# Mutating a minibinder against a GGDEF domain-containing protein

The target is a GGDEF domain-containing protein from unclassified Caudoviricetes.

Target sequence: MKKLTREELIELVKELSIDWTGAYNRNYKIDLEEYEIVYIDLNDLKEFNDKLGHLEGDVYIQYTVNLIKAHLHPEKDILIRWGGDEFVVISDIAYNLCNTLNIYPELSCGYGKGKTIEEAIVQADSMMYKNKKSKKLRYSKED

Starting binder: SDQERARRLLARIKELLRKARAGEIDSYEFYRQRSEAAAELAYLLQYADVDDDLLREIEYVFEEAKQQ

All structures and binding effects described here are inferred by computation, and none has been measured.

## The binder's second helix

Q: What does Tyr31Lys, in helix 2 of the starting binder, do?

A: It is predicted to diminish binding. An aromatic ring gives way to a flexible, positively charged chain, but neither holds a lasting contact with the target, so the contacts do not explain the loss. The starting design remains the baseline, the best design so far, on which each variant is built and against which it is judged.

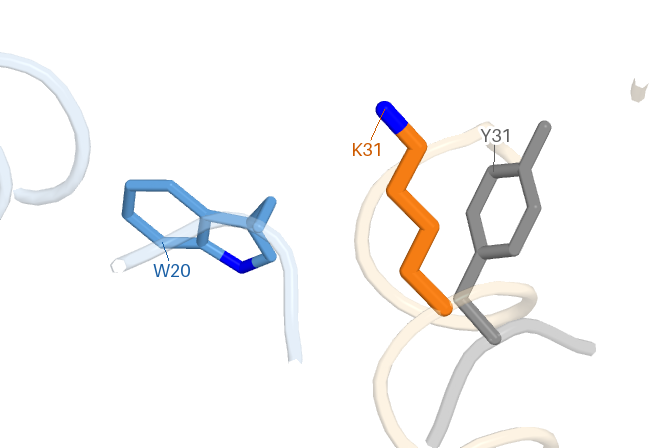
Tyr31Lys near target Trp20, with the old side chain in gray, the new one in orange and the target in blue. Here and below, any dashes link polar atoms that lie close in one sampled model; the discussion ignores those that don't recur across predictions.

Q: How does the binder respond to Ala39Gly, which removes a methyl group from helix 2?

A: This variant comes out far behind in the prediction. Ala39 rests against target Asn27 and Tyr28 and makes a backbone hydrogen bond to target Ser17. With glycine, the binder has no reliable placement on the target. Glycine offers no side chain for packing and tends to loosen a helix, and either effect could be responsible. Alanine stays.

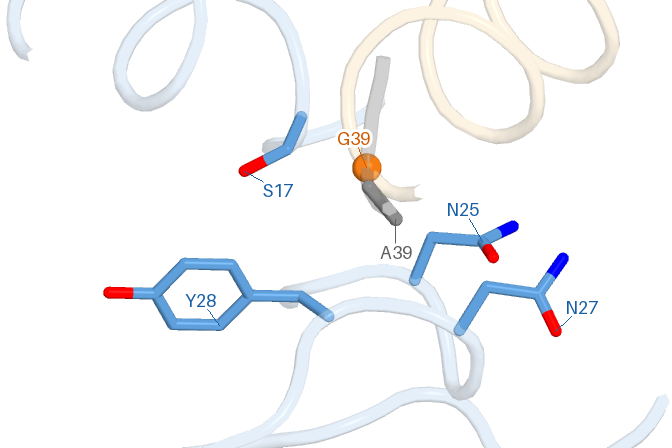
Ala39Gly with target Ser17, Asn25, Asn27 and Tyr28.

Q: What about Glu36Tyr, a turn earlier on the same helix?

A: The mutation is predicted to diminish binding sharply. Glu36 lies against Asn25 in a target loop, whereas the tyrosine variant yields no trustworthy model of the complex. A bulky, rigid ring may suit this polar loop less well than a flexible carboxylate does. The baseline is unchanged.

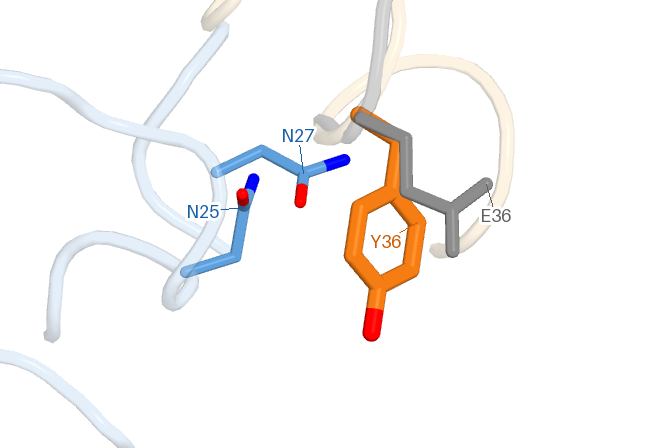
Glu36Tyr beside target Asn25 and Asn27.

## Facing the target's helix

Q: Where does Phe62Ala, in the binder's third helix, leave the design?

A: It comes out ahead in the prediction and becomes the new baseline. The phenylalanine leans on Val13 and Leu16 of the target's helix, while the alanine meets target Leu12 instead. Elsewhere, binder Tyr31 now settles against target Trp20. One reading is that removing the ring lets the binder seat itself a little differently. Even opposite a hydrophobic patch, the larger side chain need not be the better fit.

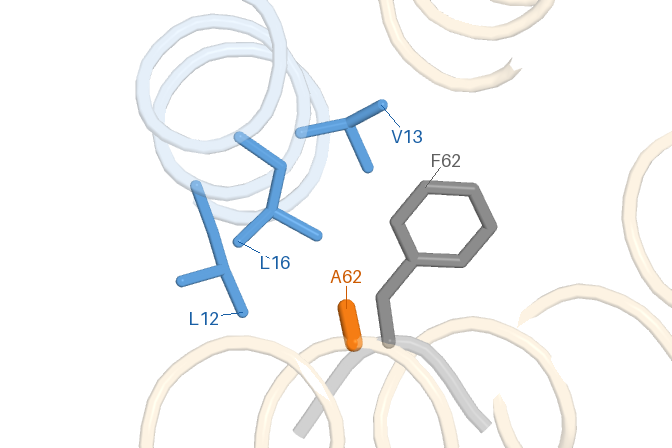
Phe62Ala with target Leu12, Val13 and Leu16.

Q: With Ala62 in place, what follows from Leu45Glu, near the end of helix 2?

A: Predicted binding is greatly diminished, and the mutation is dropped. Leu45 touches target Ile10 and forms a backbone hydrogen bond to target Arg6. The glutamate variant finds no dependable binding position. Although the nearby arginine might seem a natural partner for an acid, the leucine side chain meets a nonpolar surface, where burying a charge is probably costly.

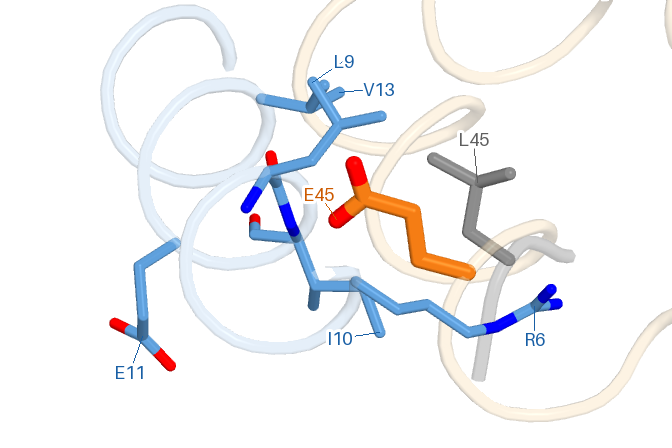
Leu45Glu, overlaid on the earlier design's pose, with target Arg6, Leu9, Ile10, Glu11 and Val13.

## Across the target's loops and helix

Q: What does Tyr31Lys do in a binder that carries Ala62?

A: Here it is predicted to boost binding, and it joins the baseline. Tyr31 contacts target Trp20 in this background, and lysine keeps that contact while also reaching target Asp19, whose negative charge may suit it. Binder Arg34 gains a hydrogen bond to the backbone of target Ile18, and binder Ala65 meets target Leu16. In exchange, binder Ser35 loses its hold on target Asn25, and binder Glu40 its hydrogen bond to target Asn27. Only Phe62Ala separates this variant from the earlier lysine variant, so a mutation's effect can reverse with a change on another helix.

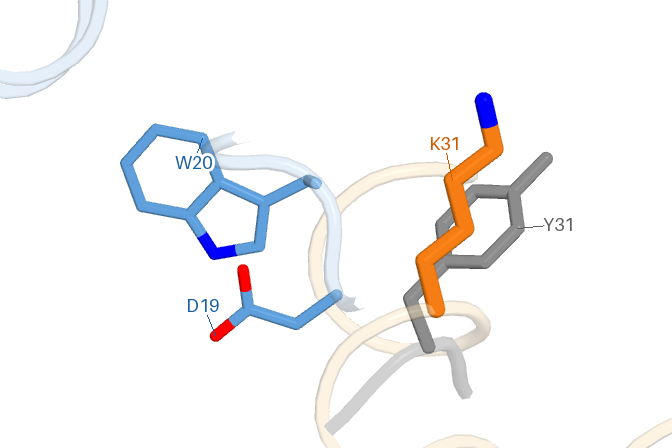
Tyr31Lys with target Asp19 and Trp20.

Q: How does Glu63Thr, in helix 3, compare?

A: It comes out about level in the prediction. Glu63 lies along target Leu12, which the shorter threonine only grazes. Neither that contact nor the negative charge appears to contribute much. The baseline keeps its glutamate.

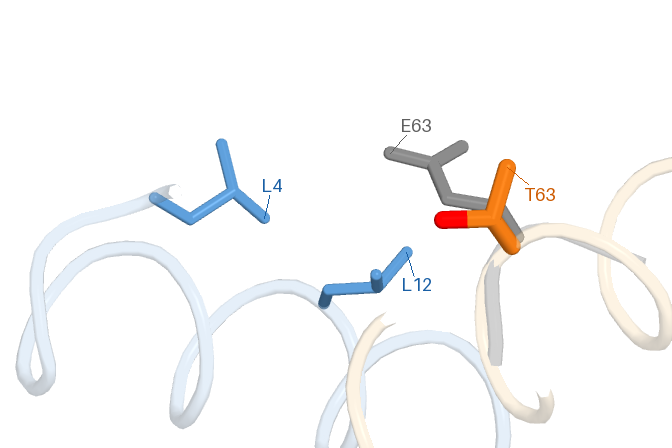
Glu63Thr with target Leu4 and Leu12.

Q: What is the effect of Glu36Leu, back on helix 2?

A: The variant falls far behind in the prediction and is set aside. In this baseline, Glu36 touches target Asn25 and has a backbone hydrogen bond with target Asn27. With leucine, no convincing complex emerges. Since leucine and tyrosine both fare badly, the likely lesson is that these asparagines favor a flexible, polar neighbor over a greasy or aromatic one.

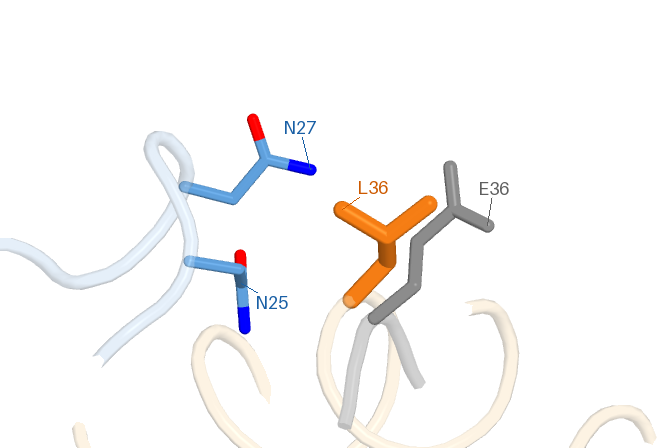
Glu36Leu beside target Asn25 and Asn27.

Q: And Glu40Lys, which reverses a charge one turn farther along?

A: Predicted binding is essentially unchanged. Glu40 only brushes target Asn27, and lysine sits against it more fully, but binder Glu36 loses its backbone hydrogen bond to that same asparagine. The gain and loss may offset each other, and a neutral amide has little reason to prefer either charge. Glu40 is retained.

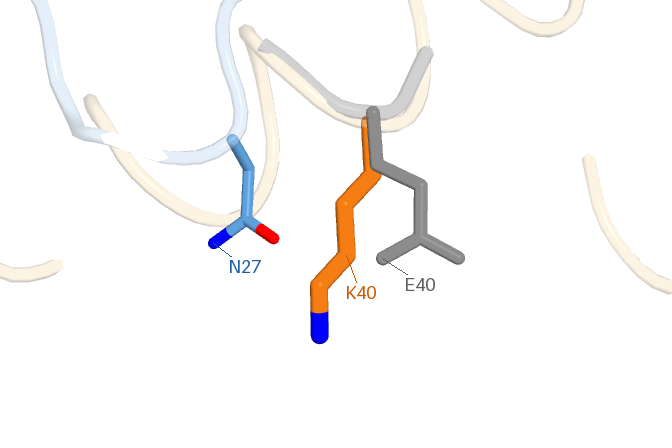
Glu40Lys next to target Asn27.

Q: What happens with Arg34Val, also in helix 2?

A: It is predicted to diminish binding by a wide margin, so arginine stays. Arg34 stretches along target Leu16 and hydrogen-bonds to the backbone of target Leu16 and Ile18. Valine makes no such bonds and scarcely reaches Leu16. Its short reach is a plausible cause, as is its branching close to the backbone, which helices accommodate poorly.

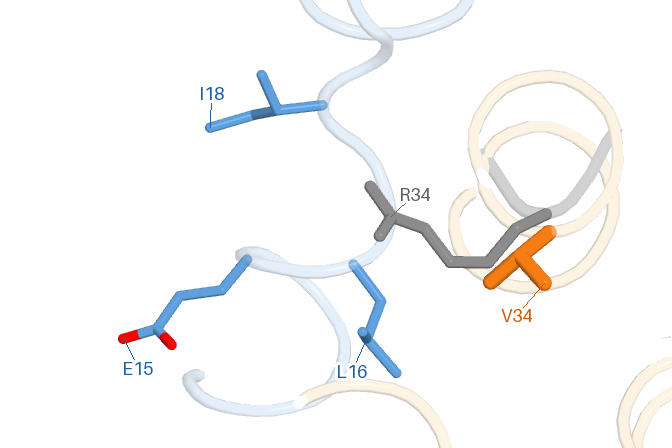
Arg34Val with target Glu15, Leu16 and Ile18.

Q: How does Leu45Ile, an exchange of isomers near the end of helix 2, turn out?

A: The prediction is roughly a tie, and leucine remains. Isoleucine preserves the backbone hydrogen bond to target Arg6 and the contact with target Ile10, and adds target Leu9 and Val13. Meanwhile binder Lys31 leaves target Asp19, and binder Glu63 leaves target Leu12. Taken with the glutamate variant, this suggests that position 45 needs hydrophobic character more than one exact shape.

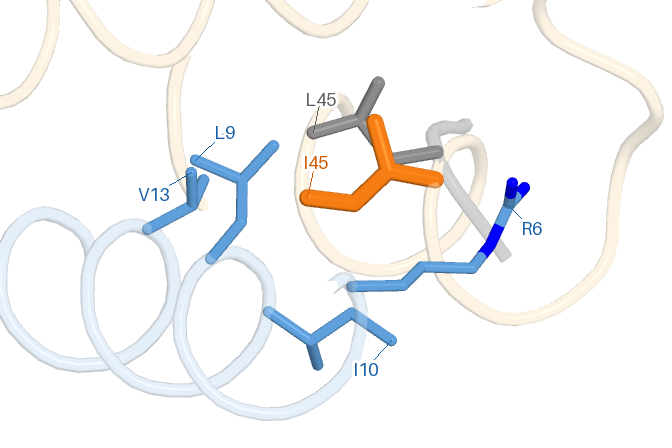
Leu45Ile with target Arg6, Leu9, Ile10 and Val13.

Q: What comes of Ala38Trp, in the middle of helix 2?

A: It lands far behind the baseline in the prediction. Ala38 tucks against target Leu16, and with tryptophan the binder cannot be placed with any certainty. Where a methyl group already reaches the target's helix, there is probably no room for an indole ring. Alanine is kept.

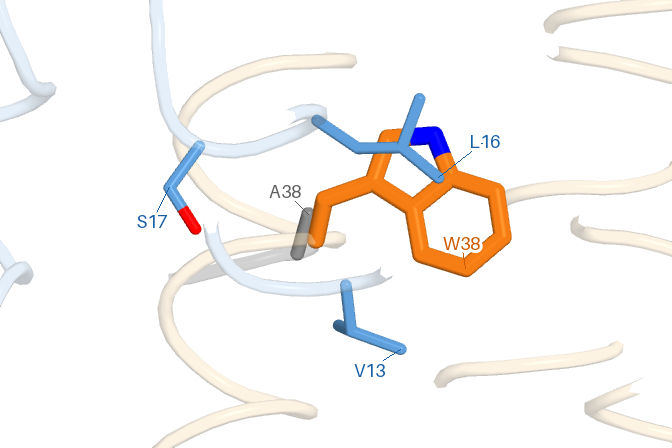
Ala38Trp, overlaid on the earlier design's pose, with target Val13, Leu16 and Ser17.

Q: What does the charge reversal Arg32Glu, earlier in helix 2, bring?

A: It is predicted to boost binding and is carried forward with Lys31 and Ala62. Arg32 only skims target Asp19, Trp20 and Asn25. Glutamate both presses against Trp20 and hydrogen-bonds to it, and it forms a salt bridge with target Arg81. It also brings its negative charge close to that of Asp19, but the new attractions apparently outweigh the repulsion.

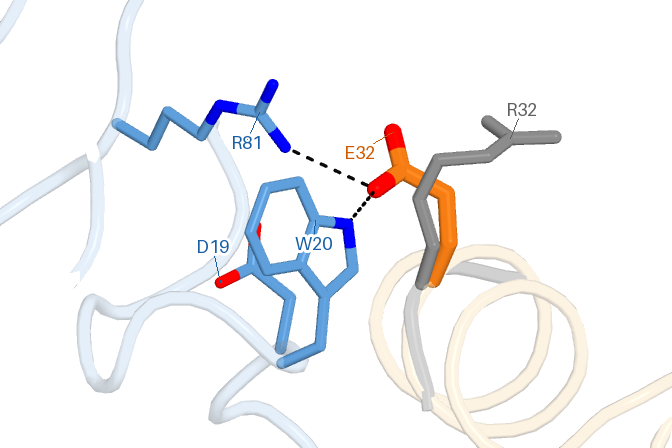
Arg32Glu with target Asp19, Trp20 and Arg81.

## Around target Leu9 and Ser17

Q: How does this baseline take Ile58Asp, in helix 3?

A: The variant comes out behind in the prediction, and isoleucine stays. Ile58 sits against target Leu9, while aspartate has no persistent partner on the target. Other contacts shift too. Binder Leu45 gains target Val13, and binder Gln46 and the Val50 backbone gain hydrogen bonds to target Lys14 and Arg6, respectively. However, binder Ala42 loses target Val13 and Lys14, and binder Glu40 loses target Asn27. The new polar contacts seem not to repay the lost packing.

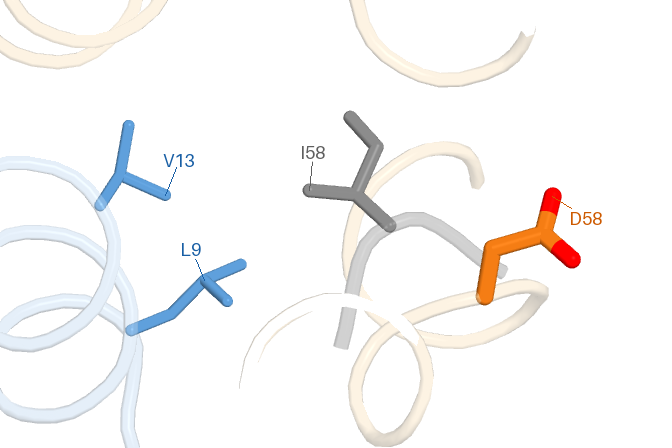
Ile58Asp with target Leu9 and Val13.

Q: What about Ser35Asn, trading one polar residue for another in helix 2?

A: Binding is predicted to diminish steeply. Ser35 nestles against target Ser17 and Asp19 and, in this baseline, again hydrogen-bonds to target Asn25. Asparagine keeps the Ser17 contact but bonds to the backbone of target Ile18 instead. Binder Tyr28 comes away from target Trp20 and Asp58, and binder Lys31 from Asp19, although binder Lys66 gains target Leu16. The larger side chain may lever the early part of helix 2 off the target. Serine is retained.

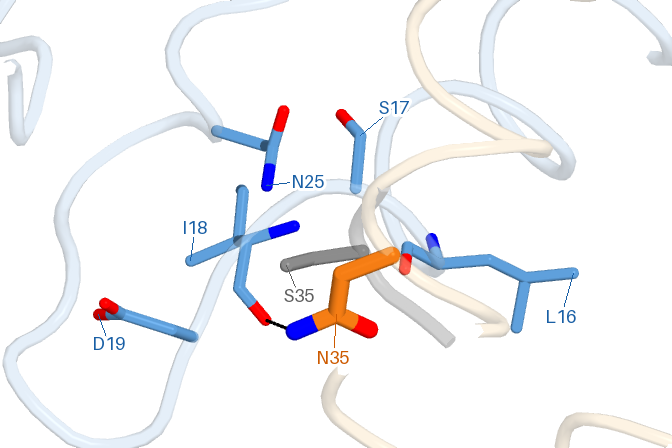
Ser35Asn with target Leu16, Ser17, Ile18, Asp19 and Asn25.

Q: Where does Arg34Glu, at the neighboring position, fall?

A: It finishes about even with the baseline in the prediction and is not adopted. Glutamate gives up arginine's hydrogen bonds to the target backbone but still lies along target Leu16, and binder Lys31 takes over the bond to target Ile18. So the positive charge looks dispensable. The valine variant more likely suffers from poor reach or poor fit in a helix.

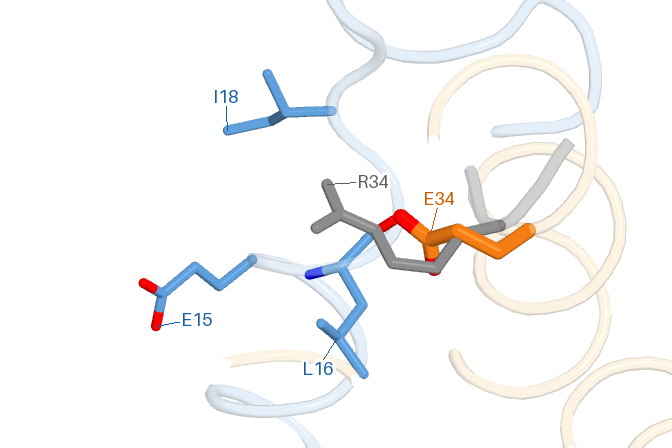
Arg34Glu with target Glu15, Leu16 and Ile18.

Q: What does Leu55Met do in helix 3?

A: It leaves predicted binding much as it is. Leucine contacts target Leu9, and methionine does the same while extending to target Arg6. Either hydrophobic chain seems to cover Leu9 adequately, and the added reach brings no clear benefit. The baseline keeps Leu55.

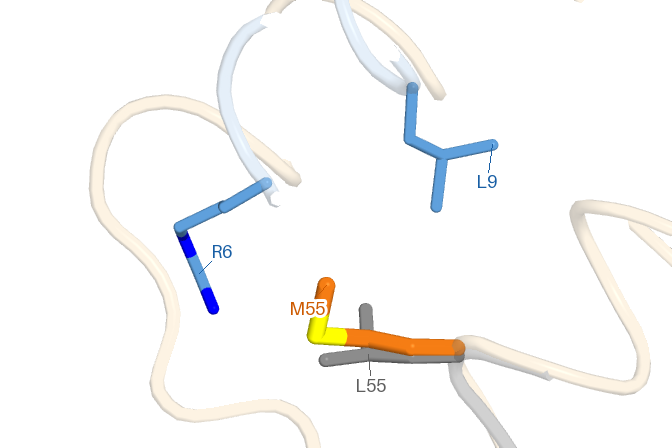
Leu55Met with target Arg6 and Leu9.

Q: How does Ser35Gln, in helix 2, fare?

A: The prediction puts it far behind, and the baseline stands. Serine fits among target Ser17, Asp19 and Asn25, whereas the glutamate-sized amide leaves the binder without a credible docking position. Asparagine and glutamine can both form hydrogen bonds, so size is the more probable obstacle.

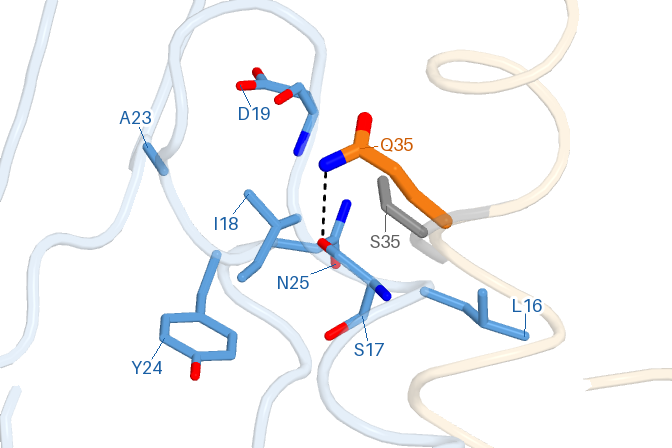
Ser35Gln with nearby target residues, including Ser17, Ile18, Asp19 and Asn25.

## The interface as a whole

The best design combines Tyr31Lys, Arg32Glu and Phe62Ala, and it comes out far ahead of the starting binder in the prediction, with a confidently modelled interface.

Final binder: SDQERARRLLARIKELLRKARAGEIDSYEFKEQRSEAAAELAYLLQYADVDDDLLREIEYVAEEAKQQ

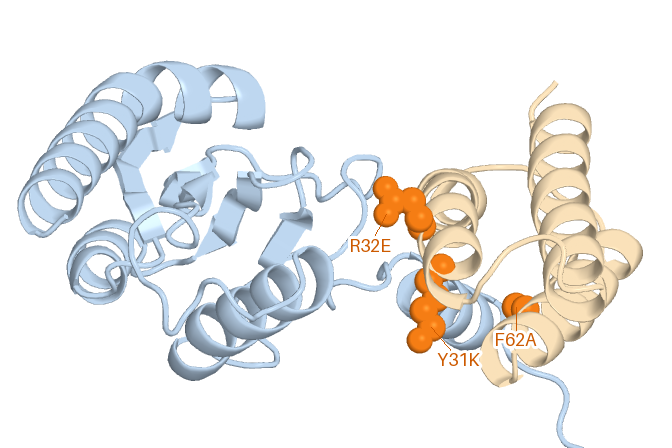
The final complex, with the target in pale blue, the binder in pale orange and the side chains that differ from the start as orange spheres.

The predictions favor a binder whose second helix lies close against the target, with small residues where the fit appears tight. Ser35, Ala38 and Ala39 fill that role around target Leu16, Ser17 and the adjoining loop. Larger amides at 35, tryptophan at 38 and glycine at 39 are all strongly disfavored.

Along the target's helix, the predictions favor hydrophobic side chains opposite Leu9 and Ile10: leucine or isoleucine at binder position 45, leucine or methionine at 55, and isoleucine at 58. Acids at 45 and 58 are best avoided. Position 62 does better with alanine than phenylalanine, while 34 prefers a long chain that reaches target Leu16, such as arginine or glutamate, over valine.

At the target's loops, the predictions favor polar partners: binder Glu32 for target Trp20 and Arg81, binder Glu36 rather than leucine or tyrosine beside target Asn25, and binder Lys31 by target Asp19 and Trp20, provided Ala62 is present. Binder positions 40 and 63 appear more tolerant.